The target is a NifU N-terminal domain-containing protein of the NIF FeS cluster assembly system, from Bacillales: MYNAIISEHFMSPRNIGELEMPDERIKIGNPICGDTIHVGIELKDDLIFDIKYKAYGCAASIATASIFSEYVKGKTLQQIRDTPLADKETMLGELEPNQMHCYEILLELFHSLCLVKAV

The starting design is a 68-residue minibinder: QSFWDSFSPEDRAMLEKIQKNDRPIVKAYRAAKAAGDTAEVERIKAELRALGSRHPELAEIFETFFAQ

Modelled complex:
Amino acid sequence: MYNAIISEHFMSPRNIGELEMPDERIKIGNPICGDTIHVGIELKDDLIFDIKYKAYGCAASIATASIFSEYVKGKTLQQIRDTPLADKETMLGELEPNQMHCYEILLELFHSLCLVKAV
Amino acid sequence: QSFWDSFSPEDRAMLEKIQKNDRPIVKAYRAAKAAGDTAEVERIKAELRALGSRHPELAEIFETFFAQ
């Protein structure tokens, strides 16, 4: 059973869609389950000015991307890099053992965004 | 393969009605619950459960949403 945070972000996803001309693109894939998330980012200097995503795979990928996008929008790349591990661990709410792939997707999103060069 | 590829055009259209900003089924459900409109609450539940009957992962998400 999915928790309330995951359910809310699937039922009302934030920032879902595509940017017409993103400054940066991120693609996350999980070769075991086949999940793929495509993220487009518009930067102003090092600030995430806008973010859109599409997810291919399980419905939880949409919810995870929604939670991530809401967190990072309006933050600088440095603020995102400085996000404490403890905050990431609670960002998706309490997960069942068979849902830990959602947390792995979240960590990949953070890692991939940390590789984006500051402007 | 992709999440969207597993949906028929009809089911995809229904999912878009759930997730689009200008057709917020979450808002309608919450407003009906707040108003005590039991018939509207049950109508929305039935609509979502019909989609969930073909997509078990969505059924789990919907049942969590209803329990809130």
């Amino acid at each position: 059973m999915y928790n309330a945070i995951i359910s809310e972000h699937f039922m009302s996803p934030r920032n879902i869609g595509e940017l017409e001309m993103p400054d940066e693109r991120i693609k996350i894939g999980n070769p075991i389950c086949g999940d793929t998330i495509h993220v487009g980012i518009e930067l102003k200097d090092d600030l995430i000015f806008d973010i859109k995503y599409k997810a291919y795979g399980c419905a939880a990928s949409i919810a995870t991307a929604s939670i991530f996008s809401e967190y990072v929008k309006g933050k600088t790349l440095q603020q995102i890099r400085d996000t404490p591990l403890a905050d990431k661990e609670t960002m998706l709410g309490e997960l069942e053992p068979n849902q830990m792939h959602c947390y792995e997707i979240l960590l990949e999103l953070f890692h991939s965004l940390c590789l984006v060069k500051a402007v | 393969q992709s999440f969207w590829d597993s949906f028929s055009p009809e089911d995809r259209a229904m999912l878009e009605k759930i997730q689009k900003n200008d057709r917020p089924i979450v808002k309608a459900y919450r407003a009906a619950k707040a108003a005590g409109d039991t018939a509207e609450v049950e109508r929305i539940k039935a609509e979502l459960r019909a989609l969930g009957s073909r997509h078990p992962e969505l059924a789990e998400i919907f049942e969590t949403f209803f329990a809130q």

The site combines the target's N-terminal segment, whose helix exposes Phe10 and Met11, with the stretch from Tyr56 to Ile62. The binder lays its fourth helix across this surface, with further contacts from its first two helices and N-terminal loop. Nothing here is measured: structures and outcomes alike are computed predictions. Each design is built on and compared with the best so far, called the reference.

## Design 1: K20G and V26T

Binder Lys20, in a loop, has no steady target contact, while Val26 in helix 2 rests against target Met11. With both substitutions the complex is predicted to be tighter, and this becomes the reference. Gly20 makes no lasting contact either, but Thr26 hydrogen-bonds to the Met11 backbone. Adding a hydroxyl at valine's size plausibly helps, though glycine's flexibility could also contribute.

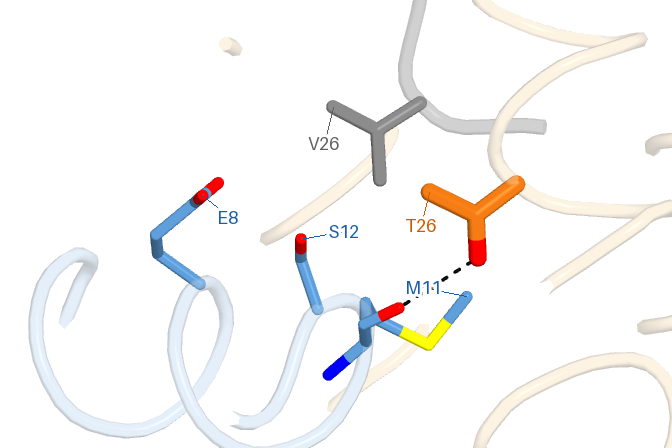
V26T beside target Glu8, Met11 and Ser12, with the old side chain gray, the new one orange and target residues blue. The close-ups each come from a single predicted structure, whose polar contacts are dashed; a bond that most other predictions lack is treated as absent in the text.

## Design 2: F3W and Q19R

Binder Phe3 lies against target Gly57 and Cys58. Gln19, in binder helix 1, hydrogen-bonds to the backbone of target Phe10 and touches Phe10, Pro13 and Ile62. Predicted binding suffers, and the reference stays. Trp3 keeps the same partners, whereas Arg19 leaves Phe10 and Pro13 and bonds to the Gly57 backbone. Losing glutamine's anchor may be the cost, but the two substitutions are not separated.

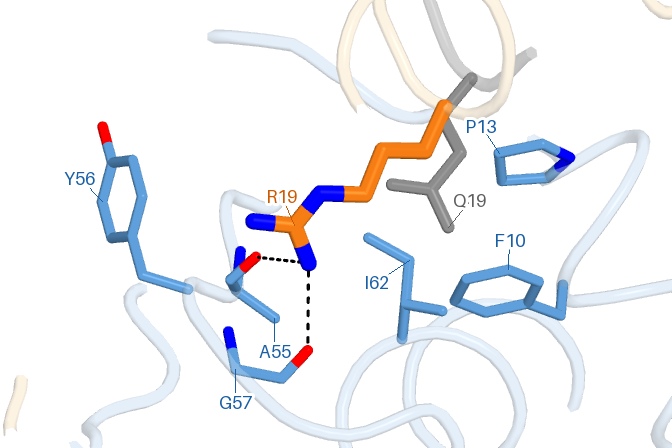
Q19R among target Phe10, Pro13, Gly57 and Ile62.

## Design 3: R23K and E57D

Binder loop residue Arg23 hydrogen-bonds to target Ser12 and the Pro13 backbone. Glu57, in binder helix 4, bonds to target Tyr2 and the backbones of Ala59 and Ala60. Modelled affinity holds steady, and the pair is not kept. Lys23 retains the Pro13 bond, Asp57 only grazes Tyr2, and binder Gln19 loses its hydrogen bond. These polar contacts may be worth less than they look.

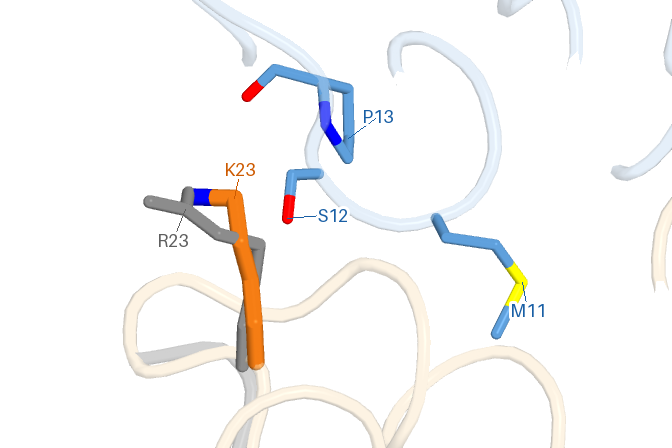
R23K beside target Met11, Ser12 and Pro13.

## Design 4: L48F

Leu48, in binder helix 3, only just reaches target Met11. The substitution is predicted to be strongly affinity-reducing and is dropped. Phe48 does settle against Met11, but binder Gln19 and Glu57 lose their bonds to the backbones of target Phe10 and Ala59. The larger ring probably shifts how the helices sit.

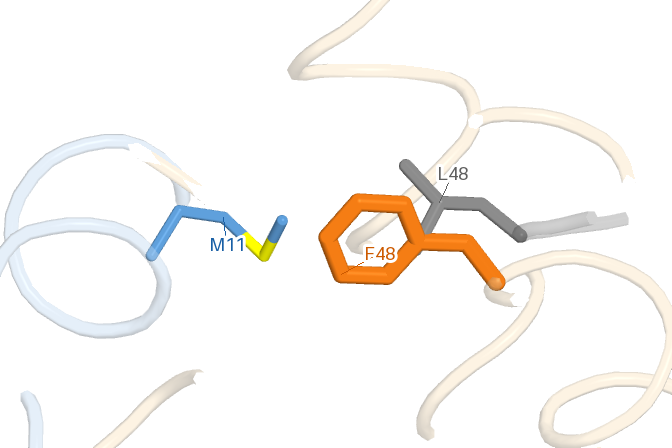
L48F next to target Met11.

## Design 5: F62N and Q68F

Phe62, in binder helix 4, contacts target Met11, and the binder's terminal Gln68 touches target Ala4. The complex is expected to be far looser, so the reference stands. The variant cannot be placed reliably, leaving no contacts to interpret. Replacing a hydrophobic ring with a small amide is a plausible cause, though Q68F may share the blame.

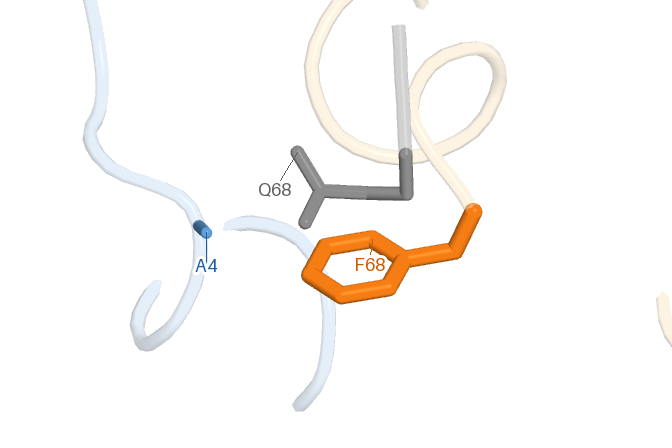
Q68F near target Ala4, with the variant laid onto the earlier design's pose.

## Design 6: S2Y and E60I

Binder Ser2 brushes target Cys33, Gly34 and Asp35, while Glu60 in binder helix 4 touches target Met1. Computed binding suffers badly, and neither substitution is kept. The new tyrosine skims target Tyr56, Ile60 contacts target Met1 and Tyr2, and binder Thr64 loses its packing against that Tyr2. These modest changes do not explain so large a loss.

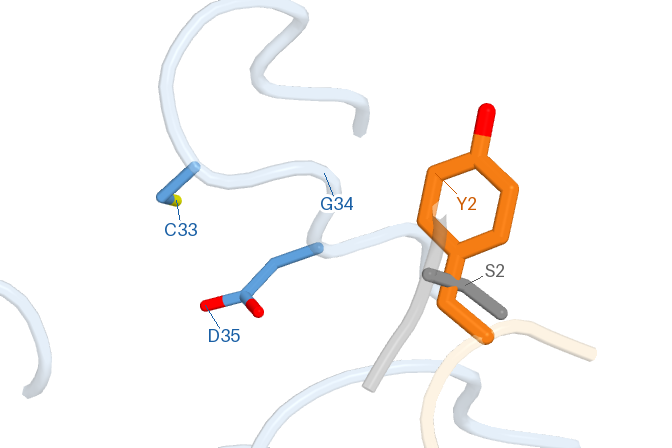
S2Y near target Cys33, Gly34 and Asp35.

## Design 7: F65L

Phe65, in binder helix 4, leans on target Met11 and hydrogen-bonds through its backbone to target Ser7. With leucine here, predicted affinity falls sharply, and the reference is unchanged. No dependable binding geometry emerges. Since leucine is also hydrophobic, the ring's size and shape seem to matter, either for covering Met11 or for bracing the binder's fold.

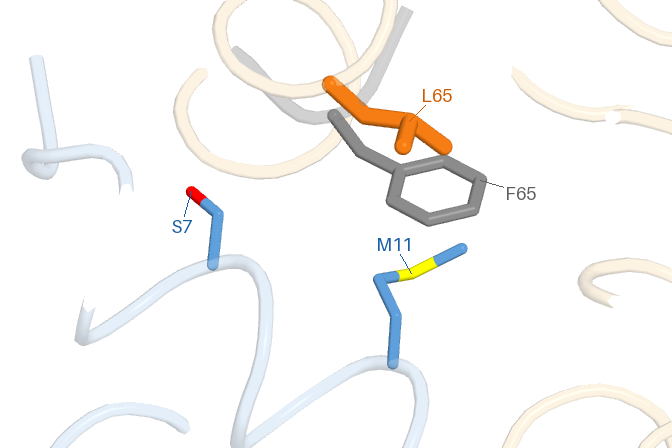
F65L beside target Ser7 and Met11.

## Design 8: R23N and E57D

Binder Arg23 still bonds to target Ser12 and Pro13, and binder Glu57 to target Tyr2, Ala59 and Ala60. The pair is predicted to be affinity-enhancing and enters the reference. Asn23 only lightly touches target Met11, Ser12 and Pro13, and Asp57 grazes Tyr2, so contacts do not explain the gain. Design 3 also carries Asp57, which points to asparagine outperforming lysine at position 23, perhaps by suiting the loop's conformation.

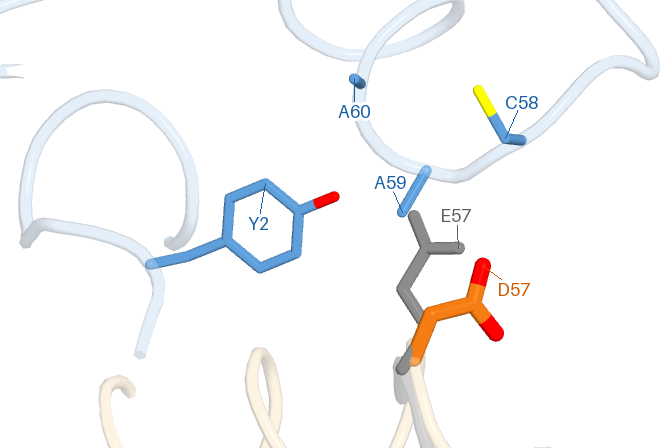
E57D among target Tyr2, Cys58, Ala59 and Ala60.

## Design 9: F3S and I18W

Binder Phe3 contacts target Gly57 and Cys58, and Ile18 in binder helix 1 contacts target Met11. The modelled complex is looser, and the pair is discarded. Ser3 bonds to the Cys58 backbone, while Trp18 bonds to the Met11 backbone and reaches target Phe10. However, binder Leu15 and Gln19 stop packing against Phe10, suggesting that the new bonds do not repay the disturbed fit.

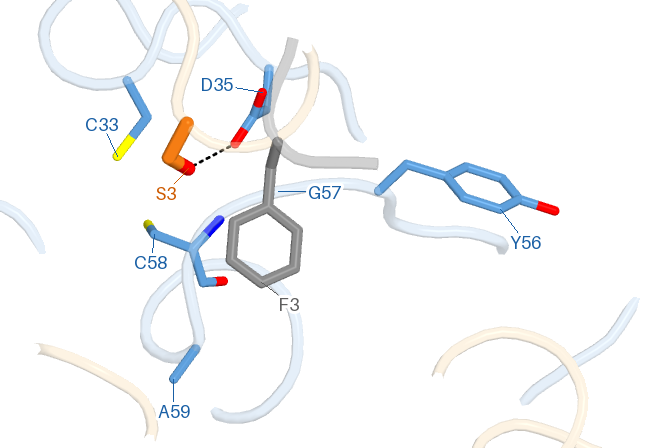
F3S near target Tyr56, Gly57, Cys58 and Ala59.

## Design 10: N21P

Asn21, in the loop after binder helix 1, has only glancing contact with target Ile16. Predicted binding is unaffected, so asparagine stays. Pro21 makes no persistent target contact, and the loop apparently tolerates its rigidity.

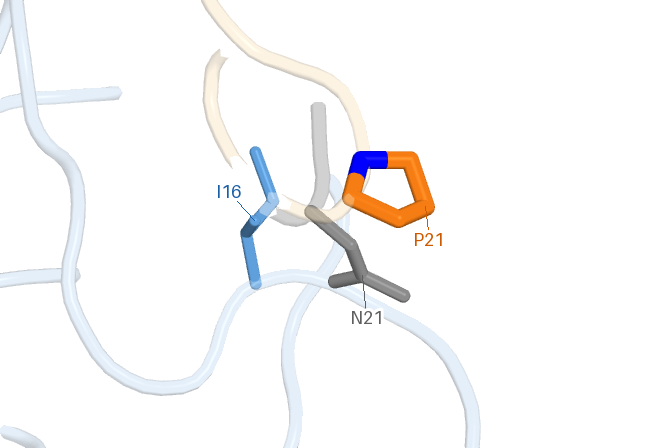
N21P near target Ile16.

## Design 11: N23P and E60D

Binder Asn23 sits lightly against target Met11, Ser12 and Pro13, and binder Glu60 contacts target Met1 and Tyr2. Computed affinity falls, and the reference holds. Pro23 rests on Ser12 and Asp60 keeps both partners, but binder Gln19 loses packing against target Phe10 and Ile62. Proline may distort the loop, or aspartate may weaken helix 4.

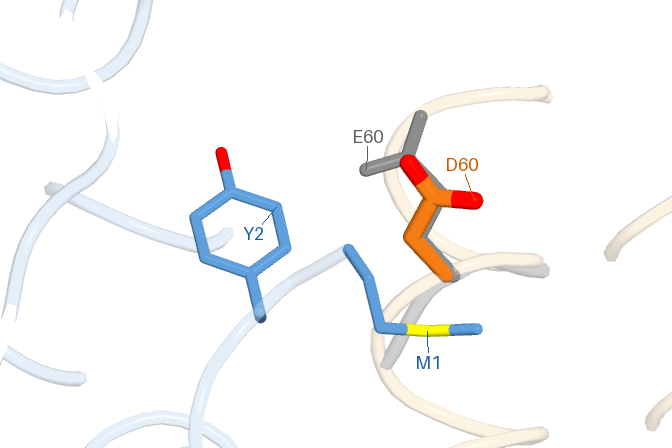
E60D beside target Met1 and Tyr2.

## Design 12: L15F

Leu15, in binder helix 1, lies against target Phe10. The substitution is predicted to enhance affinity and is carried forward. Phe15 keeps that partner, and ring against ring probably gives a fuller fit. Elsewhere a few packing contacts lapse, while binder Asn21 gains a hydrogen bond to the target Ile16 backbone and binder Asp57 gains one to target Tyr2.

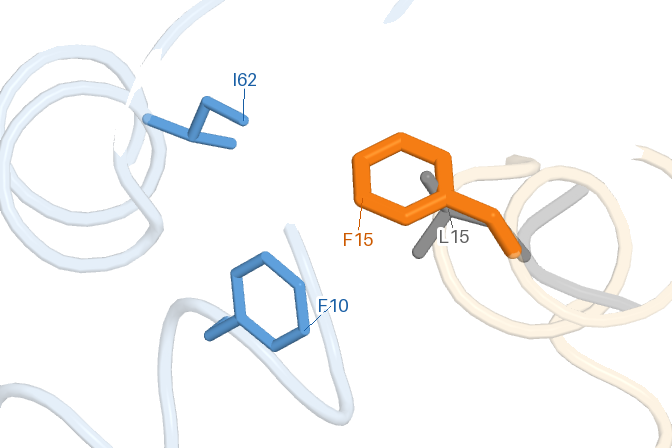
L15F with target Phe10 and Ile62.

## Design 13: Q19W and N21I

Binder Gln19 and Asn21 bond to the backbones of target Phe10 and Ile16 respectively, and both touch Ile16. The complex is predicted to be much looser, and both substitutions are rejected. Trp19 keeps its bond and adds target Ile62, while Ile21 hardly reaches Ile16. Binder Asp57 and Glu60 lose contacts with target Tyr2, so the bulky indole may be levering helix 4 out of position.

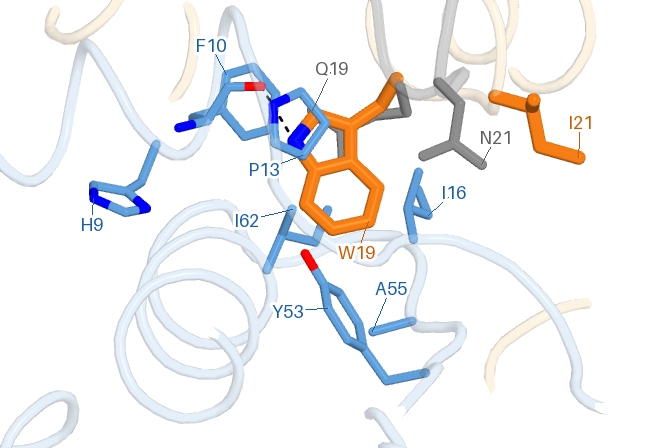
Q19W and N21I among target Phe10, Pro13, Ile16 and Ile62.

## Design 14: N21Y and T26I

Binder Asn21 and Thr26 bond to the backbones of target Ile16 and Met11 respectively. Modelled binding suffers, leaving the reference in place. Both bonds disappear, as do those from the binder's Ile61 and Phe65 backbones to target Ser7. Ile26 still contacts Met11, much as valine does at the start. This fits a useful role for threonine's hydroxyl without isolating it.

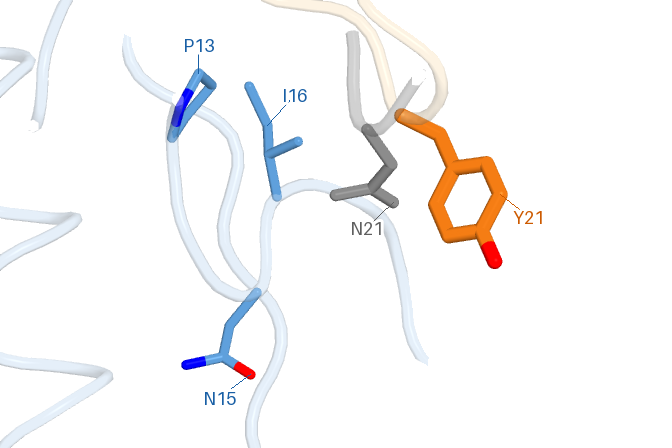
N21Y near target Pro13, Asn15 and Ile16.

## Design 15: Q1E

The binder's first residue, Gln1, has no stable contact with the target. Predicted affinity holds steady, and the substitution is not adopted. Glu1 is equally unengaged, so its charge presumably faces solvent.

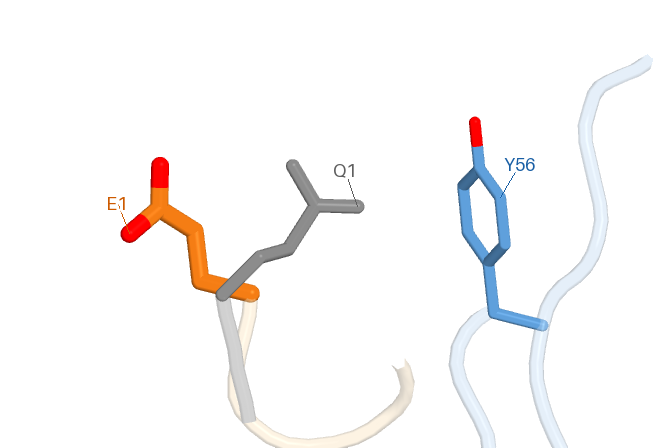
Q1E with target Tyr56.

## Design 16: N21I

Binder Asn21 touches target Ile16 and bonds to its backbone. This substitution is computed to be affinity-neutral, and the reference remains. Ile21 gives up the bond and most of the contact, so both appear dispensable. The large loss in design 13 therefore probably comes from Q19W, alone or in combination with N21I.

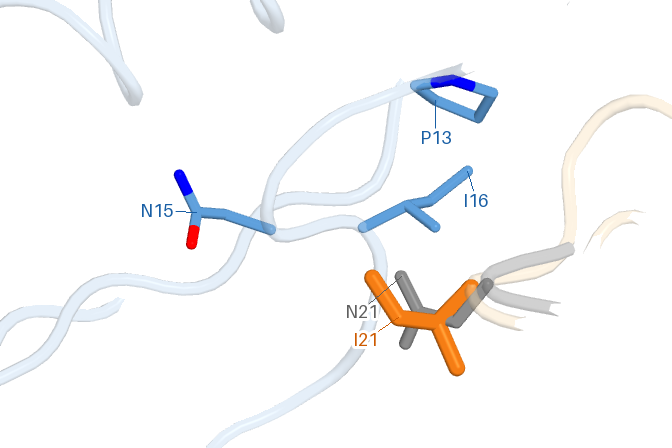
N21I near target Pro13, Asn15 and Ile16.

## What this target wants

The best overall is design 12, which carries L15F, K20G, R23N, V26T and E57D and is predicted to bind far better than the start, with a confidently modelled interface: QSFWDSFSPEDRAMFEKIQGNDNPITKAYRAAKAAGDTAEVERIKAELRALGSRHPDLAEIFETFFAQ

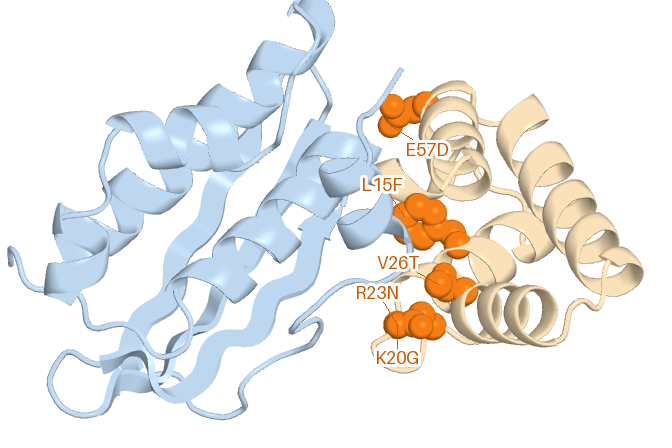
The final complex, with the target pale blue, the binder pale orange and side chains that differ from the start as orange spheres.

The predictions favor a fitted hydrophobic cover for target Phe10 and Met11, formed by binder Phe15, Ile18, Leu58, Ile61, Phe62 and Phe65. The cleanest evidence is at positions 15 and 65, where phenylalanine beats leucine.

Around that cover, they favor modest polar side chains that reach the target backbone, namely binder Gln19 and Thr26, along with Asn23 paired with Asp57, although none of these is tested alone against its reference. Binder Arg30 forms a salt bridge with target Glu8, and binder Thr64 bonds to the target Tyr2 backbone, but neither is varied. Binder positions 1 and 21 tolerate the single substitutions tried.

The predictions argue against extra bulk at binder positions 48 and probably 19, and against removing the rings at 65 and probably 62. A new contact is a poor guide by itself, since several designs gain one while losing predicted affinity.